Scientist: What surface does the binder cover? The target is an ArsR-type helix-turn-helix protein from Candidatus Micrarchaeota: MDSFSLFSALGDRTRFELVLALAKGEKCACELPAIVGRAQPTVSLQLKRLVEAGVLSSRKDGRKVLYRLSSVRVRAVLKAAGAIS

The starting antibody Fv is: VH: DVQLQESGPSLVKPSQTLSLTCSVTGDSDTSGASSWIRKFPGNRLEYMGYVNLFGTQGYNPSLKSRISITRDTSKNQYYLDLNSVTTEDTATYYCANMGYIYWGQGTLVTVSA VL: DIVLTQSPATLSVTPGNSVSLSCRASQSVDILLHWYQQKSHESPRLLIKYADTRVSGIPSRFSGSGSGTDFTLSINSVETEDFGMYFCQQLYSQIPTFGGGTKLEIK

Structure prediction before any mutation:
Amino acid sequence: MDSFSLFSALGDRTRFELVLALAKGEKCACELPAIVGRAQPTVSLQLKRLVEAGVLSSRKDGRKVLYRLSSVRVRAVLKAAGAIS
Amino acid sequence: DVQLQESGPSLVKPSQTLSLTCSVTGDSDTSGASSWIRKFPGNRLEYMGYVNLFGTQGYNPSLKSRISITRDTSKNQYYLDLNSVTTEDTATYYCANMGYIYWGQGTLVTVSA
Amino acid sequence: DIVLTQSPATLSVTPGNSVSLSCRASQSVDILLHWYQQKSHESPRLLIKYADTRVSGIPSRFSGSGSGTDFTLSINSVETEDFGMYFCQQLYSQIPTFGGGTKLEIK
């Protein structure tokens, strides 16, 4: 994942908020709409884009899909930007 | 654990603004966003709106431009303002976290002349 | 807008018997459906989140099932403390609306 792709993926408010929510730990896709205040279809689309960009990883757990930050690099960029501590 | 408590007037006159405060104590991750829900006489629940951790608001269209939900993160408090109330706004008002695990005890607000 | 229709409006049951409560959505809400219990003079209590996941501390006699438009809350061997109102809530749209409720009462 190159730097332009990383910043491009984070350049949407919904995607940025999703990444910040997931910086606190792995979460089910079903939890994220309530956290970011968006409808499920919007959240699902943006999560797919974040996975395709290499910012997030996903895994299945029964009927649920869990998401997490894909790498230490993503976390380090968020920390350097002051978005997380 | 998270605790929520509603506070504000129990009696409001028609045409006035109903203003309520939700005070949140405990884990900041689960207390970073708040919803307001009310229960009318007759046991009907209405979701009023929310403000999330990022300051994004969402309001029930049935309340149109009468509603405002705001927050003060330094005080861990969330505010509901409902303008131009009528007797039809008489209800028990609850605040809840966005996961709906934690609810305040509710406060009955009566709108009458 | 998504309408949730709960049935029956009132359900009378003898303690020890099992019951099922229905919530039907006017369009698919996937698994984004919560179930609540509300007793007189209490706040709503979340029982089941996301159609089938029991909240920690909720007795195992409560279970949820369904997806899409048809959802069921089941209570096996109803106990006297279970009487009260039951609501469903959809979380699919931006504004998560409630159903009209089912009153569970002693027969």

Colleague: It covers a helical patch and adjoining loops. The heavy chain lies across target Glu17, Leu20, Lys24 and Ala34 to Gly37, while the light chain meets target Cys30, Glu31, Gln40, Pro41, Arg63 and Lys64. Numbering runs sequentially along each chain. All structures and binding effects here are model predictions, and experiments might disagree.

Scientist: What does heavy-chain Phe54Tyr with light-chain Tyr50Glu do?

Colleague: Predicted affinity falls, and the complex cannot be placed reliably. Phe54, in CDR-H2, rests against target Glu17 and Leu20. Tyr50, in CDR-L2, lies over target Cys30 and Glu31 and hydrogen-bonds to the Cys30 backbone. A glutamate there might repel Glu31, but either mutation could be responsible.

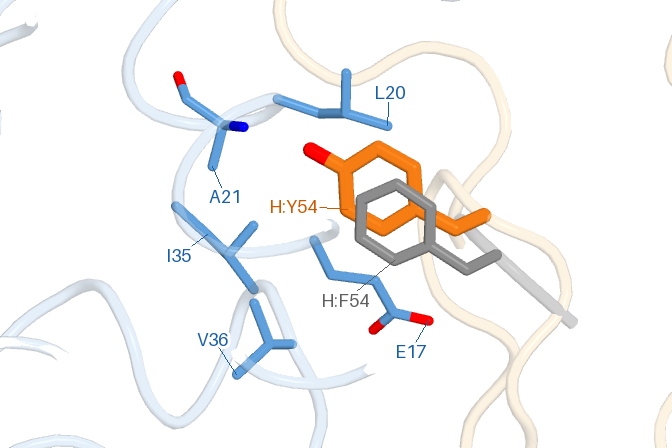
Heavy-chain Phe54Tyr near target Glu17 and Leu20, with the old side chain gray, the new one orange and target residues blue. The close-ups each come from a single predicted structure, whose polar contacts are dashed; the discussion ignores those that don't recur across predictions.

Scientist: And heavy-chain Phe54Tyr with light-chain Ile31Val?

Colleague: The calculation strongly disfavors it, again without a dependable pose. Ile31, in CDR-L1, only grazes target Arg63. The mutation both designs share casts suspicion on tyrosine's hydroxyl, which may fit poorly near target Leu20, though it is never tested alone.

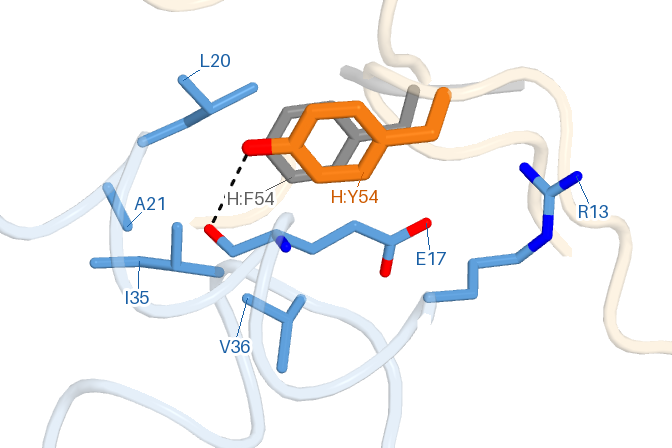
Heavy-chain Phe54Tyr with target Arg13, Glu17, Leu20 and Ala21.

Scientist: What about heavy-chain Tyr50Arg, in CDR-H2?

Colleague: Predicted affinity hardly moves. Arginine keeps tyrosine's packing and backbone hydrogen bond at target Gly37 and also bonds to the Val36 backbone, but brings positive charge near target Arg38. Elsewhere, heavy-chain Asn52 and Met98 pick up target Glu17 and Ile35, while heavy-chain Asp29 loses its salt bridge to target Lys24. Gains and costs may cancel.

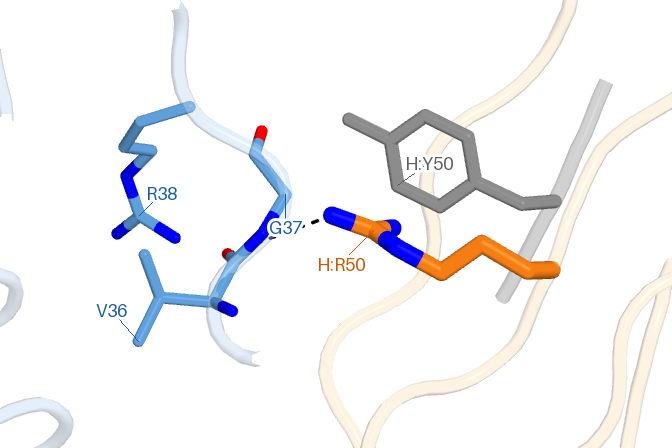
Heavy-chain Tyr50Arg beside target Val36, Gly37 and Arg38.

Scientist: How does heavy-chain Thr30Asn with light-chain Leu32Asn fare?

Colleague: The calculation favors it, and it becomes the incumbent. Heavy-chain position 30 makes no lasting contact either way. In CDR-L1, leucine packs against target Cys30 and Gln40, whereas asparagine just brushes Gln40. Heavy-chain Asn52 gains a hydrogen bond to target Glu17, and the Lys24 salt bridge goes. An amide may suit the polar Gln40, but neither mutation can take the credit alone.

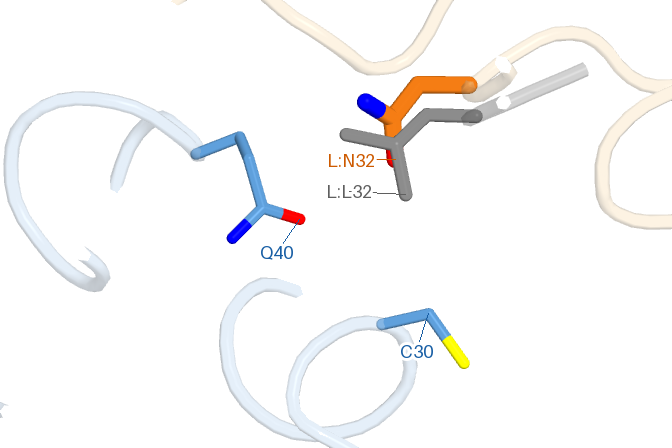
Light-chain Leu32Asn by target Cys30 and Gln40.

Scientist: What happens with heavy-chain Asp29His and light-chain Tyr92Leu?

Colleague: Predicted affinity drops. Neither residue at heavy-chain 29 holds a steady contact here. Tyr92, in CDR-L3, covers target Gln40 and Pro41 and makes a backbone-to-backbone hydrogen bond with Gln40. Leucine keeps only the Pro41 packing, so it is the likelier cause.

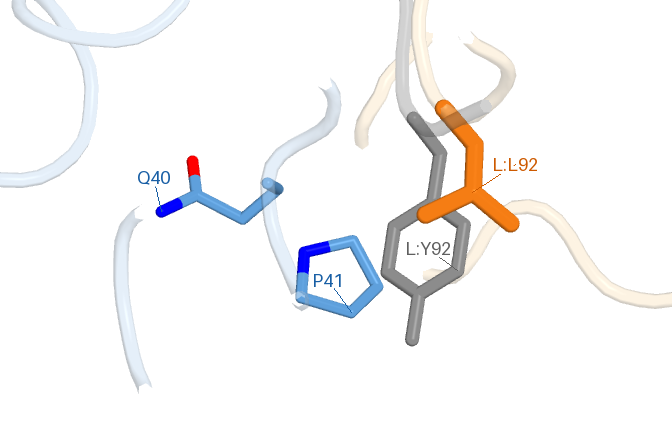
Light-chain Tyr92Leu against target Gln40 and Pro41.

Scientist: And light-chain Tyr92Phe?

Colleague: The calculation is indifferent. Phenylalanine preserves the backbone bond and the packing on both target residues, so the hydroxyl looks dispensable.

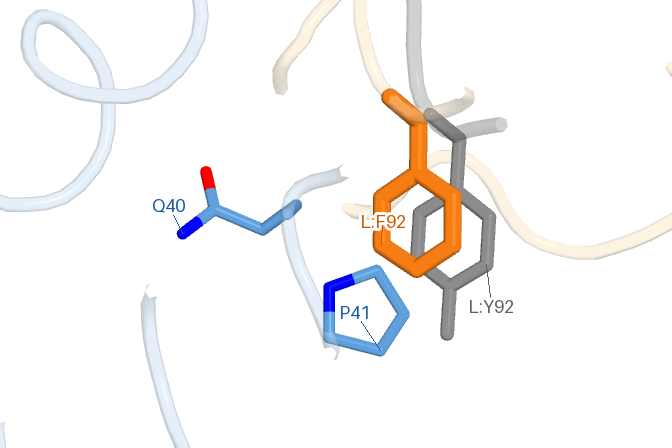
Light-chain Tyr92Phe against target Gln40 and Pro41.

Scientist: What does heavy-chain Gly99Met do in CDR-H3?

Colleague: It leaves predicted affinity about level. Methionine packs against target Ala34, which glycine scarcely reaches. Restraining such a flexible side chain may cost what the contact earns.

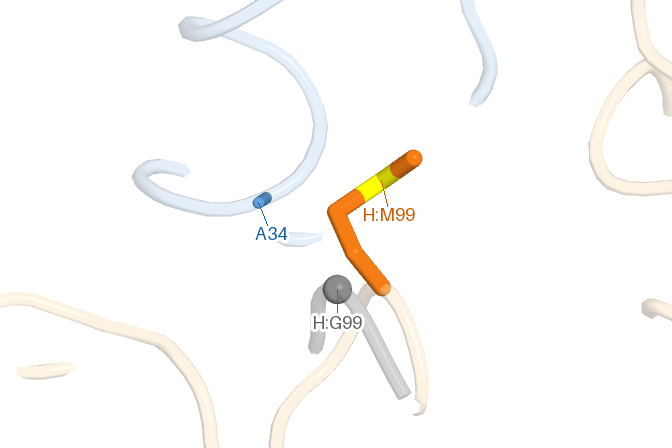
Heavy-chain Gly99Met near target Ala34, with the old binder laid onto the new pose.

Scientist: How about light-chain Asn32Asp?

Colleague: Predicted affinity falls sharply, and no reliable pose emerges. Asparagine's touch on target Gln40 is light, so lost contact explains little. Aspartate has nearly the same shape, which points to its negative charge or the loss of a hydrogen-bond donor.

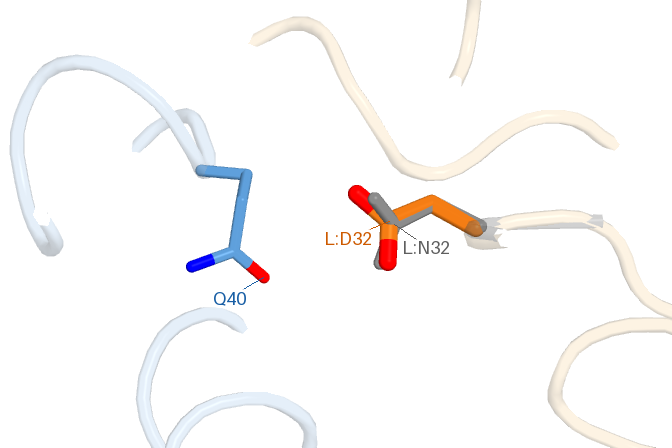
Light-chain Asn32Asp near target Gln40, with the variant laid onto the earlier pose.

Scientist: And light-chain Ser93Tyr, in CDR-L3?

Colleague: There is no clear change in predicted affinity. Both side chains merely skim target Ala39, so the ring adds little. Light-chain Asn32 gains a hydrogen bond to target Gln40, without evident benefit.

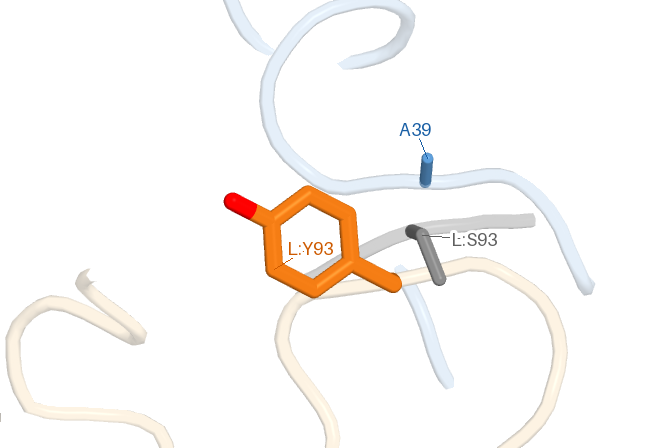
Light-chain Ser93Tyr beside target Ala39.

Scientist: What comes of light-chain Tyr92Ile?

Colleague: It is disfavored by the calculation. Like leucine, isoleucine keeps target Pro41 but loses the packing and backbone bond at Gln40. With no accompanying mutation, this suggests that a flat aromatic ring helps seat the loop.

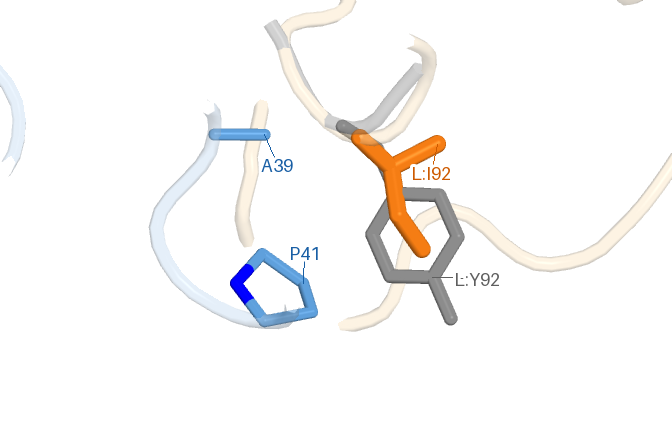
Light-chain Tyr92Ile by target Ala39 and Pro41, with the old binder laid onto the new pose.

Scientist: What about heavy-chain Asn52Arg with light-chain Asn32Asp?

Colleague: Predicted affinity plunges, leaving the pose uncertain. Asn52, in CDR-H2, hydrogen-bonds to target Glu17 and the Val36 backbone, and arginine may be too long for that role. But Asn32Asp is already strongly disfavored alone, so the arginine's own effect is unknown.

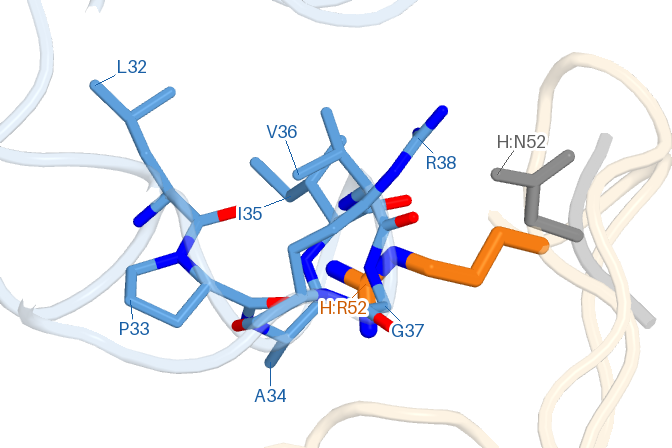
Heavy-chain Asn52Arg near target Leu32 to Arg38, with the variant laid onto the earlier pose.

Scientist: How does heavy-chain Leu53Pro fare?

Colleague: The calculation strongly favors it, making it the new incumbent. Leucine grazes target Lys24 and proline grazes target Ile35, which hardly explains so large a gain. However, heavy-chain Ala33 now makes a backbone-to-backbone hydrogen bond with target Ala34. Proline restricts its own backbone, so it may hold CDR-H2 in a shape that lets neighboring CDR-H1 settle in.

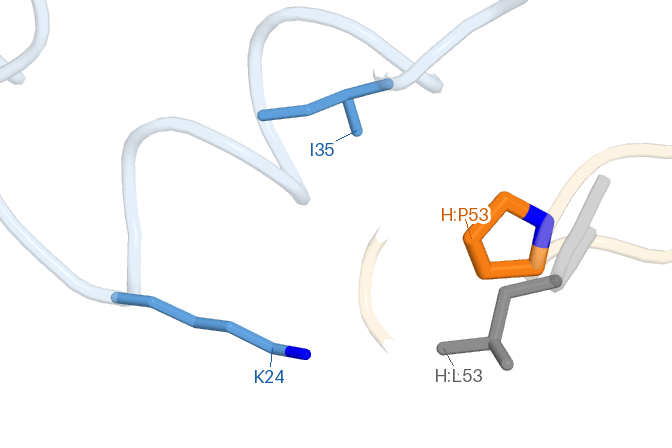
Heavy-chain Leu53Pro with target Lys24 and Ile35.

Scientist: And heavy-chain Ala33Leu, in CDR-H1?

Colleague: Predicted affinity rises, and this design takes over as incumbent. Leucine keeps the backbone bond and adds packing against target Ala34, Ile35 and Gly37. Heavy-chain Pro53 and Phe54 now press on target Ile35 and Ala21, respectively, and heavy-chain Tyr50 bonds to the Gly37 backbone. Heavy-chain Met98 gives up target Ala34 and Gly37, so leucine seems to take over this small nonpolar patch and fit it better.

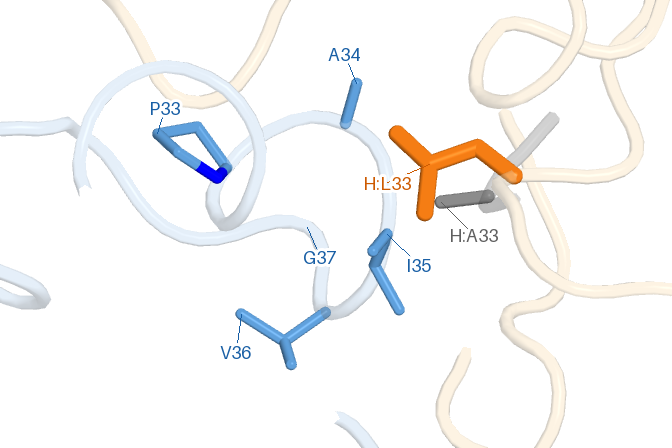
Heavy-chain Ala33Leu against target Pro33 to Gly37.

Scientist: What does heavy-chain Leu33Phe do?

Colleague: It is heavily disfavored by the calculation, with no trustworthy pose. Leucine sits close enough to target Ala34 for their backbones to bond, and a larger, rigid ring probably cannot fit at that distance.

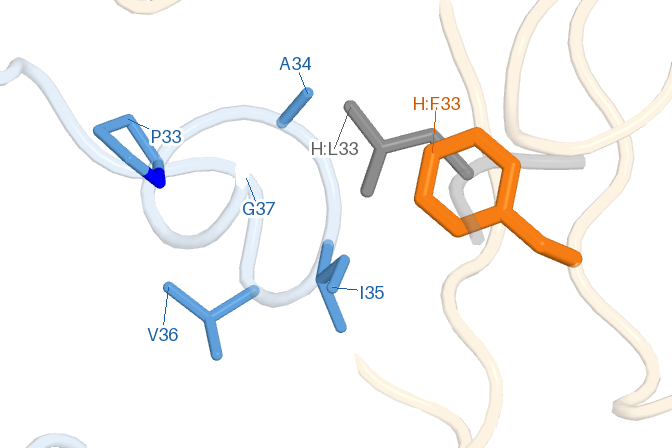
Heavy-chain Leu33Phe with target Pro33 to Gly37.

Scientist: What about heavy-chain Tyr50Phe?

Colleague: Predicted affinity holds steady. The ring still lies on target Gly37, but the hydrogen bond goes with the hydroxyl. Light-chain Gln94 bonds to that backbone instead and packs against target Arg38, perhaps compensating.

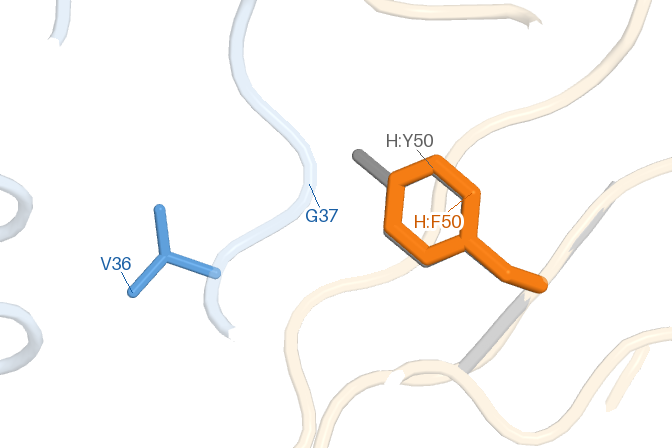
Heavy-chain Tyr50Phe by target Val36 and Gly37.

Scientist: And heavy-chain Tyr50Glu?

Colleague: The calculation neither favors nor disfavors it. Glutamate loses the hydrogen bond and nearly all contact with target Gly37, while light-chain Gln94 bonds to the backbones of target Gly37 and Ala39. With arginine and phenylalanine also tolerated, this position appears permissive.

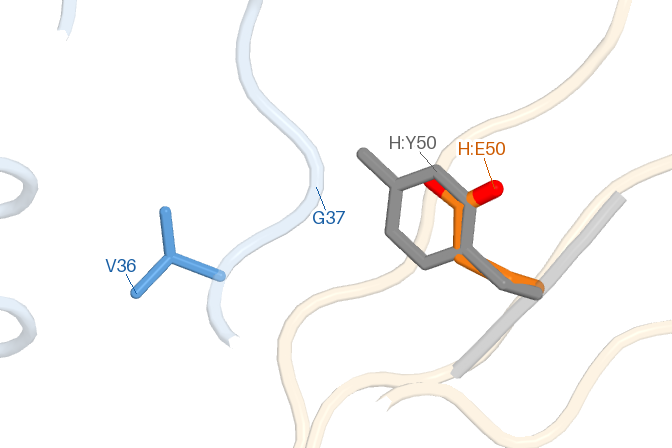
Heavy-chain Tyr50Glu by target Val36 and Gly37.

Scientist: How does light-chain Tyr50Val do?

Colleague: Predicted affinity declines. Tyrosine spans target Cys30 and Glu31, whereas valine reaches only Cys30. The shorter side chain presumably leaves too much surface uncovered.

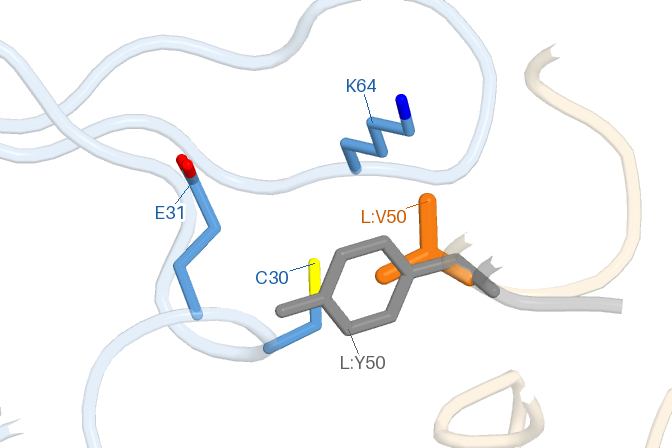
Light-chain Tyr50Val near target Cys30, Glu31 and Lys64.

Scientist: Which design comes out best overall?

Colleague: The one carrying heavy-chain Thr30Asn/Ala33Leu/Leu53Pro and light-chain Leu32Asn. Its predicted affinity is far above the start's, and its interface is modelled with confidence. Its sequence is: VH: DVQLQESGPSLVKPSQTLSLTCSVTGDSDNSGLSSWIRKFPGNRLEYMGYVNPFGTQGYNPSLKSRISITRDTSKNQYYLDLNSVTTEDTATYYCANMGYIYWGQGTLVTVSA VL: DIVLTQSPATLSVTPGNSVSLSCRASQSVDINLHWYQQKSHESPRLLIKYADTRVSGIPSRFSGSGSGTDFTLSINSVETEDFGMYFCQQLYSQIPTFGGGTKLEIK

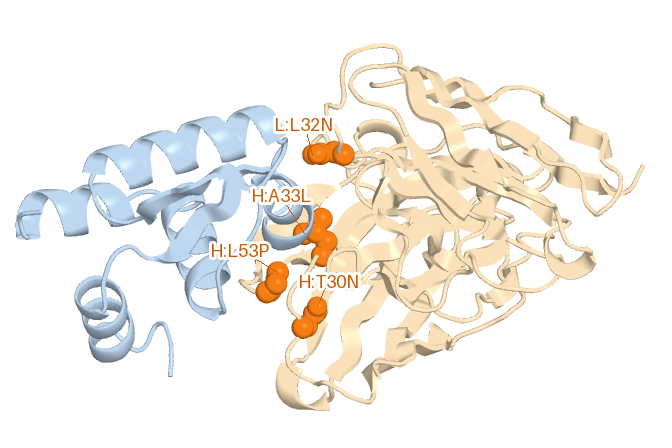
The final complex, with the target pale blue, the binder pale orange and side chains that differ from the start as orange spheres.

Scientist: So what does this target want from a binder?

Colleague: The predictions favor a close fit around target Ala34 to Gly37, with a medium-sized aliphatic leucine at heavy-chain 33 and proline at heavy-chain 53. They also favor aromatic rings at light-chain 92, over target Gln40 and Pro41, and at light-chain 50, over target Cys30 and Glu31. Light-chain 32 does well with a neutral amide, which bonds to Gln40 in the best design.

That design also packs heavy-chain Phe54 against target Glu17, Leu20 and Ala21, and hydrogen-bonds heavy-chain Asn52 and Thr56 to Glu17. Salt bridges link heavy-chain Asp29 to target Lys24 and light-chain Asp52 to target Arg63, though their individual worth is untested. Heavy-chain 50 accepts varied side chains, and extra bulk at heavy-chain 99 or light-chain 93 brings no predicted gain.

The predictions argue against phenylalanine at heavy-chain 33, aspartate at light-chain 32, branched aliphatic replacements for the rings at light-chain 50 and 92 and, less certainly, tyrosine at heavy-chain 54.